Antibody replacements at a monooxygenase surface

The binder, an antibody Fv, covers a patch on the antibiotic biosynthesis monooxygenase of Tessaracoccus antarcticus where helices, a connecting loop and a strand meet. All structures and changes in binding described here are computed, not measured.

Target sequence: MDHMGQRIMGVVTAHVAPEREEEFLAGIREILAGEKPDGFLRYEVLRGRDGLWLIHSVWRDREAMSALRAQGKTPAALMLLDRVGATHSHDLFTIEVST

Starting design: VH: EVQLVQSGAEVKKPGESLKISCKGSGYTFTDYYIGWVRQMPGKGLEWMGFIDPEESDTNYAPSFQGQVTISADKSISTAYLQWSSLKASDTAMYYCARSIYPYYPPNYASWGQGTLVTVSS VL: DIQMTQSPSSLSASVGDRVTITCRASQSYNIEVAWYQQKPGKAPKLLIYADDILKSGVPSRFSGSGSGTDFTLTISSLQPEDFATYYCQQSYGLLSTFGQGTKVEIK

Co-folded model of the target and the binder:
């Protein structure tokens, strides 16, 4: 019996103006180069059409993500998105099936 | 659109109990913390505490610990602030507010309209 | 516990003035500061968080700065809609505290 919760995917949907995309990508690379929190599994940054970007983050479980945020530090992704003037929204999903 | 709709104004007497509500809509209620903020007439904002509605886990400012109860009913996307015995000094405007990010306690980006509580004999 | 001392408590200014409001935390470790605007009869509105990050949709005339114990909100050129009360808020782990507020009035 697996007592760990199911993996969680955070999905950020953002629109980044073309003139700010280089700054956005540089910021993303800086975040990814840094030390990863316990329970963080992987990160995907996807370019879509018309300034659309998706940021997928996968966590071992809800508890790992919650523990990081309970430290009270502002998430680096939130600061980056607002710094580049992106409109953005945030959703959380439970990963039900994967390979 | 994210909305927090609070219950209406209350006029009470000292010693009476009261429970005011804050209903969230336009988002997944259990993913975000709800904070409560007091503003006495003519005074500033005072942070009272917050609740994690998924776990019903609360955190109070020291001066409010034991003075009020923060709770939530996630089945109806509603947070509550409650007094067992009101005092005249509880006369204030009370705001609920939602955190800016999921499971992130500081920084309130969305606010209710406020509930005026008047306690007088 | 951490206290926030906000100054001044009030100020009078004209449209176009540069306005500076300060907050001092009683301790310096692991503190982040946010700034809110409140107009009479309205709920507060978040302007700045994490010391200097401008909330999306907030005019660029607002800026935040500071570190350690001393934090500043600046309005570079005051506009008619900026006459309001401003609050700093510090966060420290799971706890939070507001400053006493600064009322910005028409001169």
């Amino acid at each position: 019996m697996d007592h760990m919760g199911q993996r969680i995917m955070g999905v950020v949907t953002a629109h980044v103006a073309p003139e700010r995309e280089e700054e956005f990508l540089a910021g993303i690379r800086e975040i990814l180069a840094g030390e990863k929190p316990d329970g963080f599994l992987r990160y995907e940054v996807l370019r879509g059409r018309d300034g659309l970007w998706l940021i997928h983050s996968v966590w071992r479980d809800r508890e790992a993500m919650s523990a990081l945020r309970a430290q009270g530090k502002t998430p680096a992704a939130l600061m980056l998105l607002d710094r580049v003037g992106a409109t953005h929204s945030h959703d959380l999903f439970t990963i039900e099936v994967s390979t | 659109e994210v909305q927090l709709v609070q219950s209406g104004a209350e006029v009470k007497k000292p010693g009476e109990s009261l429970k005011i509500s804050c209903k969230g809509s336009g988002y997944t209620f259990t993913d975000y913390y709800i904070g409560w903020v007091r503003q006495m007439p003519g005074k500033g904002l005072e942070w009272m505490g917050f609740i994690d509605p998924e776990e019903s886990d609360t955190n109070y400012a020291p001066s409010f610990q034991g003075q009020v109860t923060i709770s939530a009913d996630k089945s109806i996307s509603t947070a509550y602030l409650q007094w067992s015995s009101l005092k005249a000094s509880d006369t204030a405007m009370y705001y609920c507010a939602r955190s800016i990010y999921p499971y992130y306690p500081p920084n309130y980006a969305s606010w209710g309209q406020g509930t005026l509580v008047t306690v007088s004999s | 516990d951490i206290q926030m001392t906000q100054s001044p408590s009030s100020l009078s200014a004209s449209v176009g003035d540069r306005v500076t409001i300060t907050c001092r935390a009683s301790q310096s470790y692991n503190i982040e500061v946010a700034w809110y605007q409140q107009k009479p009869g309205k709920a507060p509105k978040l302007l700045i968080y994490a010391d200097d990050i401008l909330k999306s949709g907030v005019p660029s005339r607002f800026s935040g700065s500071g570190s350690g114990t001393d934090f500043t909100l600046t309005i570079s050129s005051l506009q008619p809609e900026d006459f309001a009360t401003y609050y700093c808020q510090q966060s420290y782990g799971l706890l939070s505290t507001f400053g006493q507020g600064t009322k910005v009035e028409i001169k």

Numbering is sequential along each chain. Residues marked heavy or light belong to the binder, and all others to the target. Initially, the heavy CDR3 loop reaches from R62 to P75 and L92, while the light chain lies mainly along T74, L78, M79 and D82. Each trial modifies the incumbent, the best design so far.

Trial 1 makes two light replacements, Y to R at position 49 and L to G at position 54. The framework tyrosine lies against T74, L78 and D82, hydrogen bonding to D82 and the L78 backbone; the leucine grazes D82. When these are applied, contact with the target should weaken sharply. No reliable binding arrangement emerges. Arginine could pair with D82, but probably cannot replace the ring's fit, and glycine may loosen the loop.

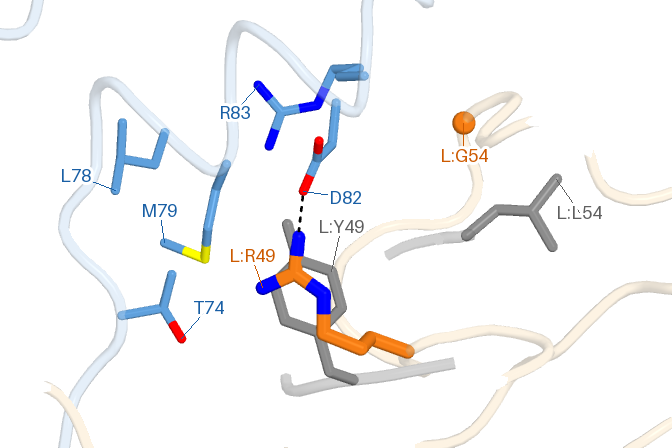
Light Y to R at position 49 and L to G at position 54 near T74, L78 and D82, with old side chains gray, new ones orange and target residues blue. Dashes in these pictures mark polar contacts in a single prediction; the text goes by what most predictions agree on, which may be fewer bonds.

Trial 2 tries heavy Y to F at position 104 and light L to Q at position 94. The tyrosine rests along the G72 to P75 loop and hydrogen bonds to T74; the leucine touches A70. With these in place, the binder is predicted to roughly match the incumbent, which stays. Both new residues keep the same neighbors, but the hydrogen bonds disappear, suggesting that the ring matters more than its hydroxyl.

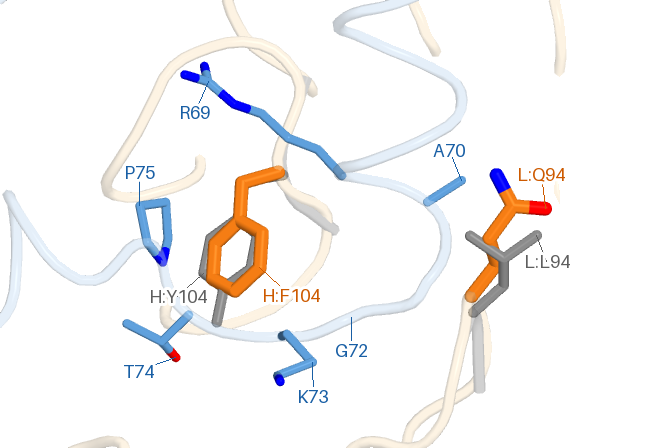
Heavy Y to F at position 104 and light L to Q at position 94 beside A70 and the G72 to P75 loop.

Trial 3 combines heavy Y to W at position 101 with heavy Y to F at position 104. Heavy Y101 touches P75, L78 and H90, and heavy Y104 holds the T74 loop. If the binder takes on both, its engagement will likely be enhanced, and this design becomes the incumbent. Tryptophan keeps the old contacts and adds V12, R69 and L81. Since phenylalanine adds none, the likelier cause is the larger ring filling a mostly hydrophobic recess.

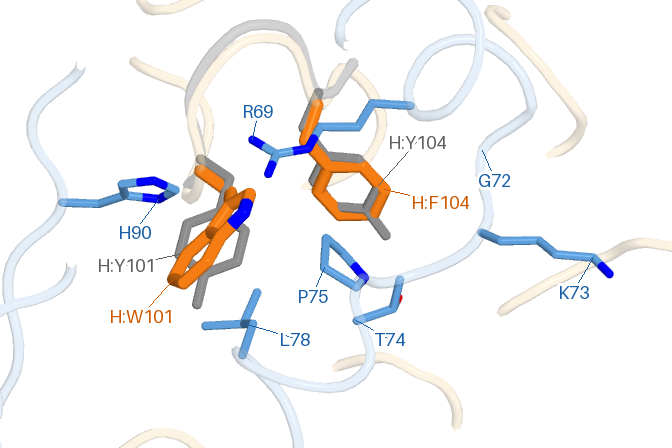
Heavy Y to W at position 101 and Y to F at position 104 among R69, T74, P75, L78 and H90.

Trial 4 changes heavy T to S at position 28 and heavy Y to D at position 32. The threonine has no stable contact, while the tyrosine hydrogen bonds to the H90 backbone. The predicted result for binding is a large loss relative to the incumbent. Aspartate bonds to the H90 side chain, but heavy D31 now approaches the like-charged D91, and heavy W101 leaves R69 and L81. These neighboring disturbances may outweigh the new bond.

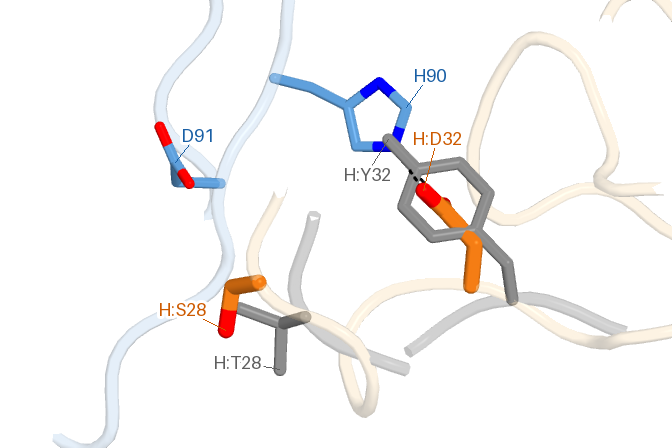
Heavy T to S at position 28 and Y to D at position 32 near H90 and D91.

Trial 5 makes three heavy replacements: W to Y at position 101, Y to F at position 103 and F to Y at position 104. The old residues respectively fill the recess, hydrogen bond to R62 while lying along its helix, and line the T74 loop. As a result of these replacements, predicted affinity is lost. Heavy Y104 regains its hydrogen bonds, but heavy Y101 misses V12 and L81, and heavy F103 gives up the R62 bond and R69 contact. Either deficit could be responsible.

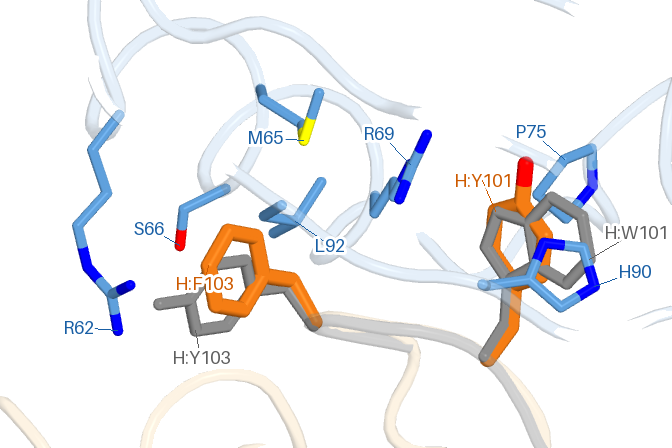
Heavy W to Y at position 101 and Y to F at position 103 with R62, M65, R69, P75 and H90.

Trial 6 pairs heavy Y to D at position 32, removing the tyrosine bonded to the H90 backbone, with light D to A at position 51, which has no stable contact. If these are applied, binding is expected to go down steeply. The complex cannot be placed with confidence, so contacts offer no explanation.

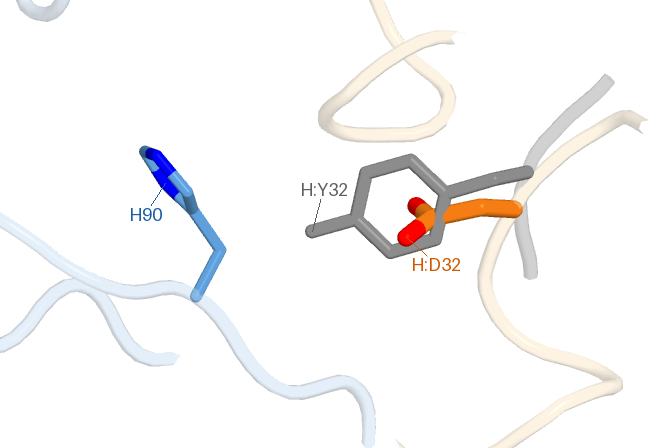
Heavy Y to D at position 32 beside H90.

Trial 7 introduces heavy Y to E at position 33 and light N to D at position 30. Neither old residue consistently touches the target. When both are applied, contact should strengthen, and the pair is carried forward. Heavy E33 forms a salt bridge with R69, and light D30 forms one with K73, alongside a backbone hydrogen bond. Although heavy W101 and heavy P102 release R69, matching acids to these basic side chains plausibly more than compensates. The individual contributions are unresolved.

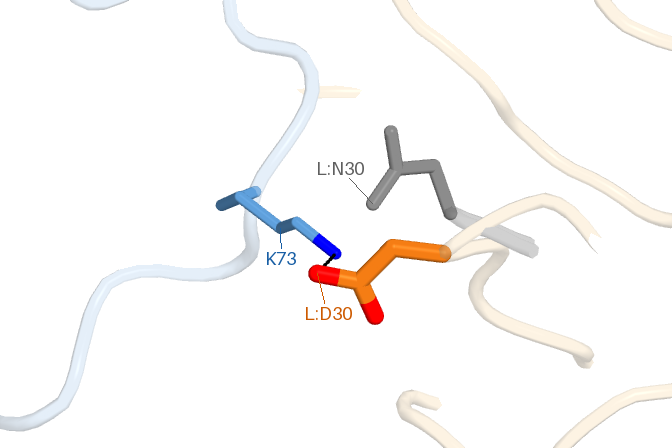
Light N to D at position 30 beside K73.

Trial 8 brings heavy E to D at position 55, light A to V at position 50 and light G to K at position 93. The glutamate brushes R62, the alanine sits against T74 and M79, and the glycine skims R69 through G72. With these in place, the binder is predicted to underperform the incumbent badly. Valine keeps the same neighbors, lysine only grazes A70, and aspartate makes no lasting contact. Light D52 gains a salt bridge to R83, but heavy W101 loses L81 and heavy Y103 its R62 bond. Added bulk, or positive charge near a basic patch, may be unsettling the fit.

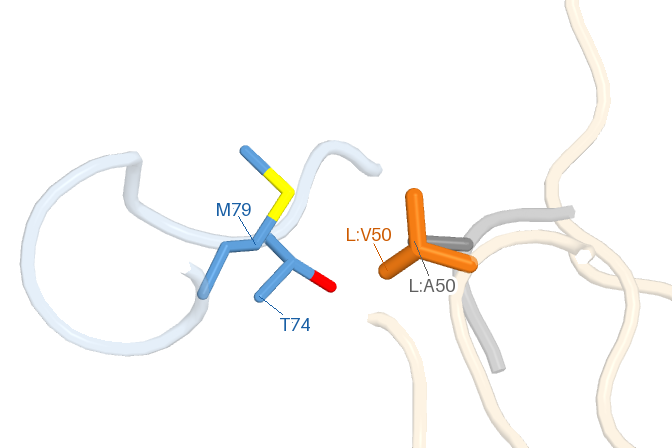
Light A to V at position 50 with T74 and M79.

Trial 9 tests heavy W to Y at position 101 and heavy P to K at position 102. The tryptophan occupies the recess, and the proline touches H90 and L92. If the binder takes on these replacements, its engagement will likely be impaired. Tyrosine reaches H88 but loses P75 and L81, while lysine lands near the positive R62. Poorer filling and repulsion are both plausible causes.

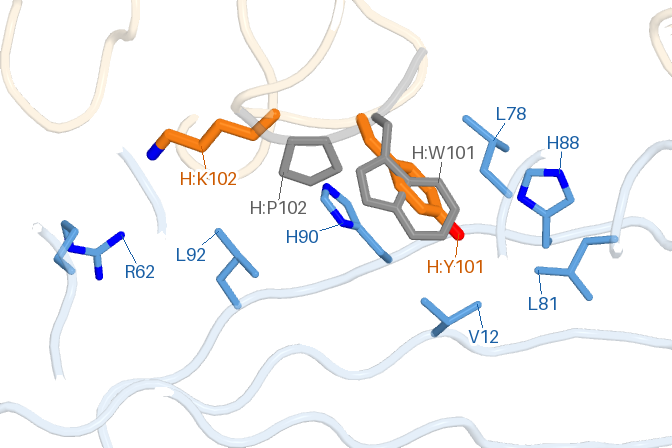
Heavy W to Y at position 101 and P to K at position 102 among V12, R62, L78, L81, H90 and L92.

Trial 10 joins heavy Y to D at position 32 with light L to H at position 94. The tyrosine bonds to the H90 backbone, and the leucine now touches R69 and A70. Computed binding for this variant shows a loss relative to the incumbent. Aspartate engages the H90 side chain, histidine keeps only R69, and heavy W101 loses L81 and H90. Reduced nonpolar contact may explain the decline.

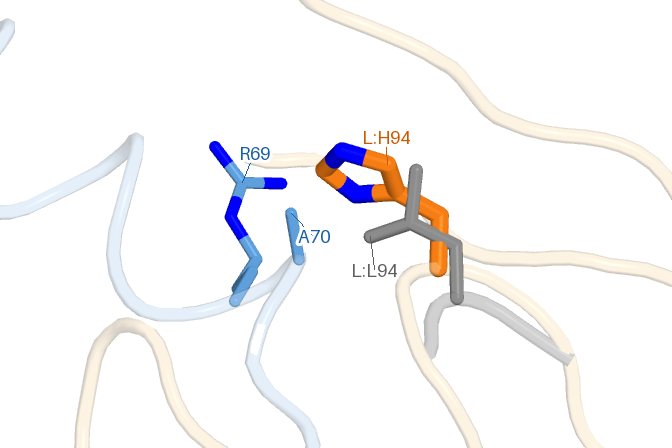
Light L to H at position 94 near R69 and A70.

Trial 11 changes heavy I to V at position 100 and heavy P to G at position 106. The isoleucine touches L78; the proline has no lasting contact. As a result, much predicted affinity is lost. Valine no longer reaches L78, the binder shifts, and heavy D31 and heavy Y32 lose their hold on L92 and H90. The shorter side chain and more flexible backbone may together leave the loop poorly supported.

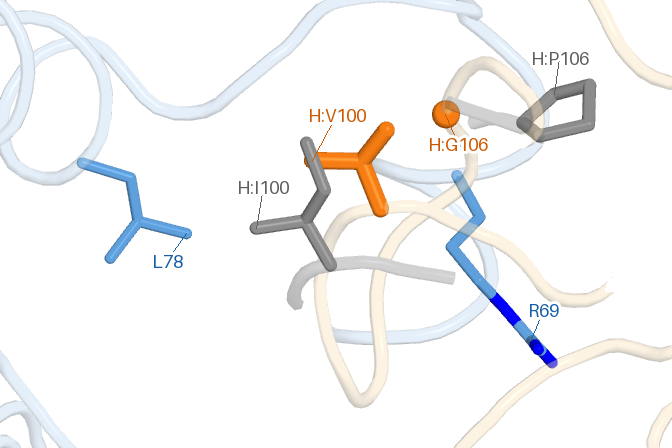
Heavy I to V at position 100 and P to G at position 106 with R69 and L78.

Trial 12 combines heavy Y to S at position 32, heavy E to I at position 54 and light Y to E at position 49. The old residues respectively bond to the H90 backbone, graze R62, and grip T74, L78 and D82. If these are applied, modelled binding will go down severely. No dependable complex results. Exchanging the light tyrosine for an acid beside D82 is a reasonable suspect, though it is not tested alone.

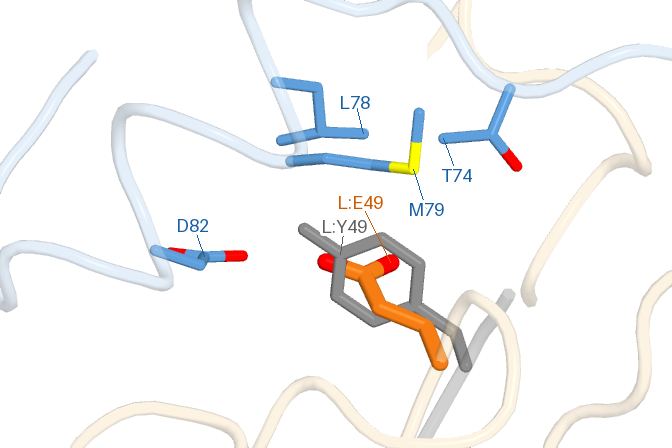
Light Y to E at position 49, laid onto the earlier design's pose, near T74, L78, M79 and D82.

Trial 13 makes three heavy replacements: T to S at position 28, Y to D at position 32 and E to D at position 55. The old residues respectively brush D91, bond to the H90 backbone and brush R62. When these are applied, contact should strengthen, giving a new incumbent. Heavy D32 touches and hydrogen bonds to H90, heavy F104 gains T74 and L78, and heavy S28 and heavy D55 make no stable contact. Each replacement has appeared in a losing design, and heavy D32 also bonds to H90 in trials 4 and 10. The gain therefore seems to depend on the combination, and contacts do not clearly explain it.

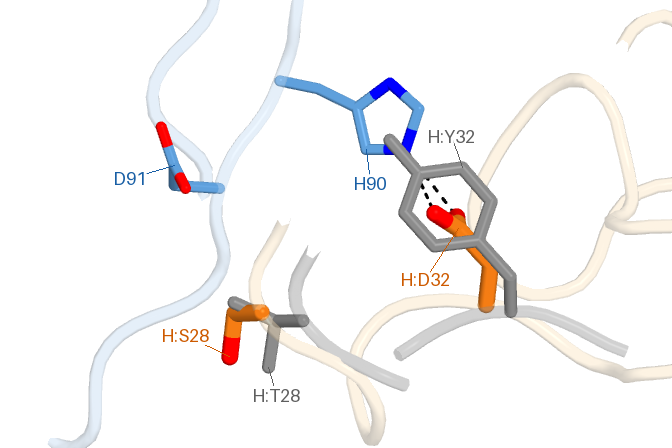
Heavy T to S at position 28 and Y to D at position 32 beside H90 and D91.

Trial 14 tries heavy E to R at position 33 and heavy P to D at position 102. The glutamate pairs with R69, and the proline rests against H90 and L92. With these in place, the binder is predicted to fall far short of the incumbent. Its placement becomes uncertain. Arginine would presumably repel R69, while aspartate removes proline's rigidity and nonpolar surface.

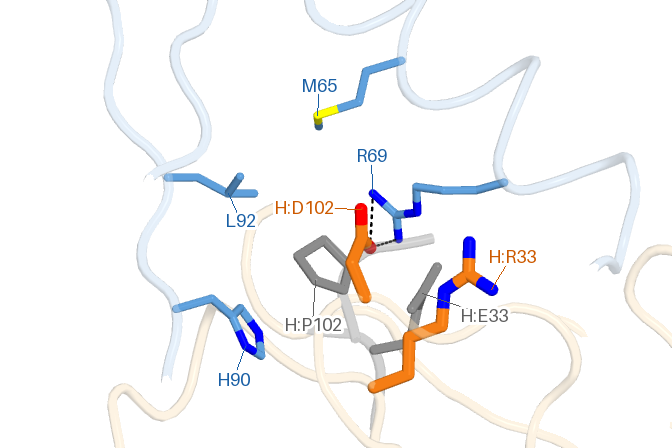
Heavy E to R at position 33 and P to D at position 102 with M65, R69, H90 and L92.

Trial 15 changes light Y to I at position 49 and light K to Q at position 55. The tyrosine holds T74, L78 and D82, and the lysine forms a salt bridge with D82. If the binder takes on both, its engagement will likely be greatly impaired. Isoleucine only skims T74 and D82, and glutamine offers a neutral hydrogen bond in place of the charge pair. A looser hold around D82 is the probable cause.

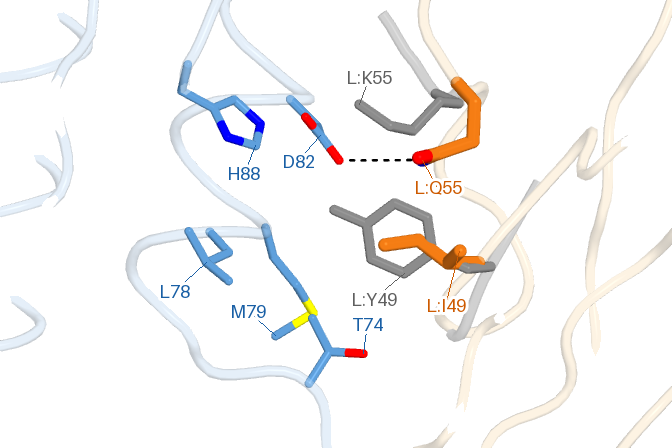
Light Y to I at position 49 and K to Q at position 55 near T74, L78 and D82.

The best design overall comes from trial 13, with a confidently modelled interface and predicted binding far better than the start. It carries the replacements heavy S28, E33, D32, D55, W101 and F104, and light D30.

Final design: VH: EVQLVQSGAEVKKPGESLKISCKGSGYSFTDDEIGWVRQMPGKGLEWMGFIDPEDSDTNYAPSFQGQVTISADKSISTAYLQWSSLKASDTAMYYCARSIWPYFPPNYASWGQGTLVTVSS VL: DIQMTQSPSSLSASVGDRVTITCRASQSYDIEVAWYQQKPGKAPKLLIYADDILKSGVPSRFSGSGSGTDFTLTISSLQPEDFATYYCQQSYGLLSTFGQGTKVEIK

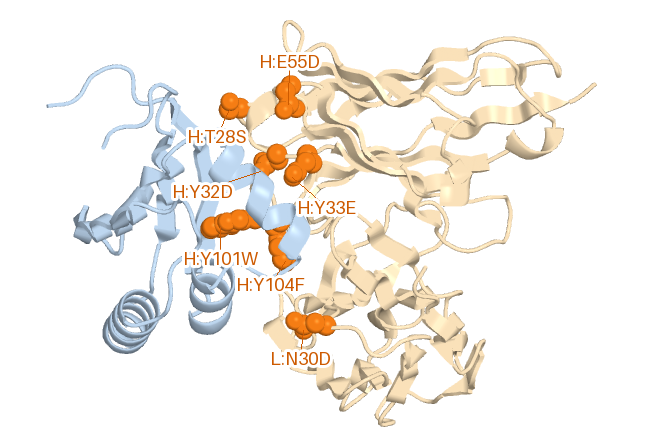
The final complex, with the target pale blue, the binder pale orange and side chains that differ from the start as orange spheres.

The predictions favor a hydrophobic center bordered by complementary charges. Heavy position 101 suits tryptophan, reaching V12, P75, L78 and L81, supported by heavy I100 and heavy P102. Heavy position 103 suits a tyrosine that bonds to R62, whereas heavy position 104 accepts a ring without a hydroxyl. Acids at heavy position 33 and light position 30 meet R69 and K73, while light Y49 and light K55 hold D82. Aspartate at heavy position 32 is favored only in the final combination.

Although replacements are never tested singly, the predictions argue against removing light Y49, shrinking heavy W101, loosening the heavy CDR3 loop, or placing positive charge near R62 and R69.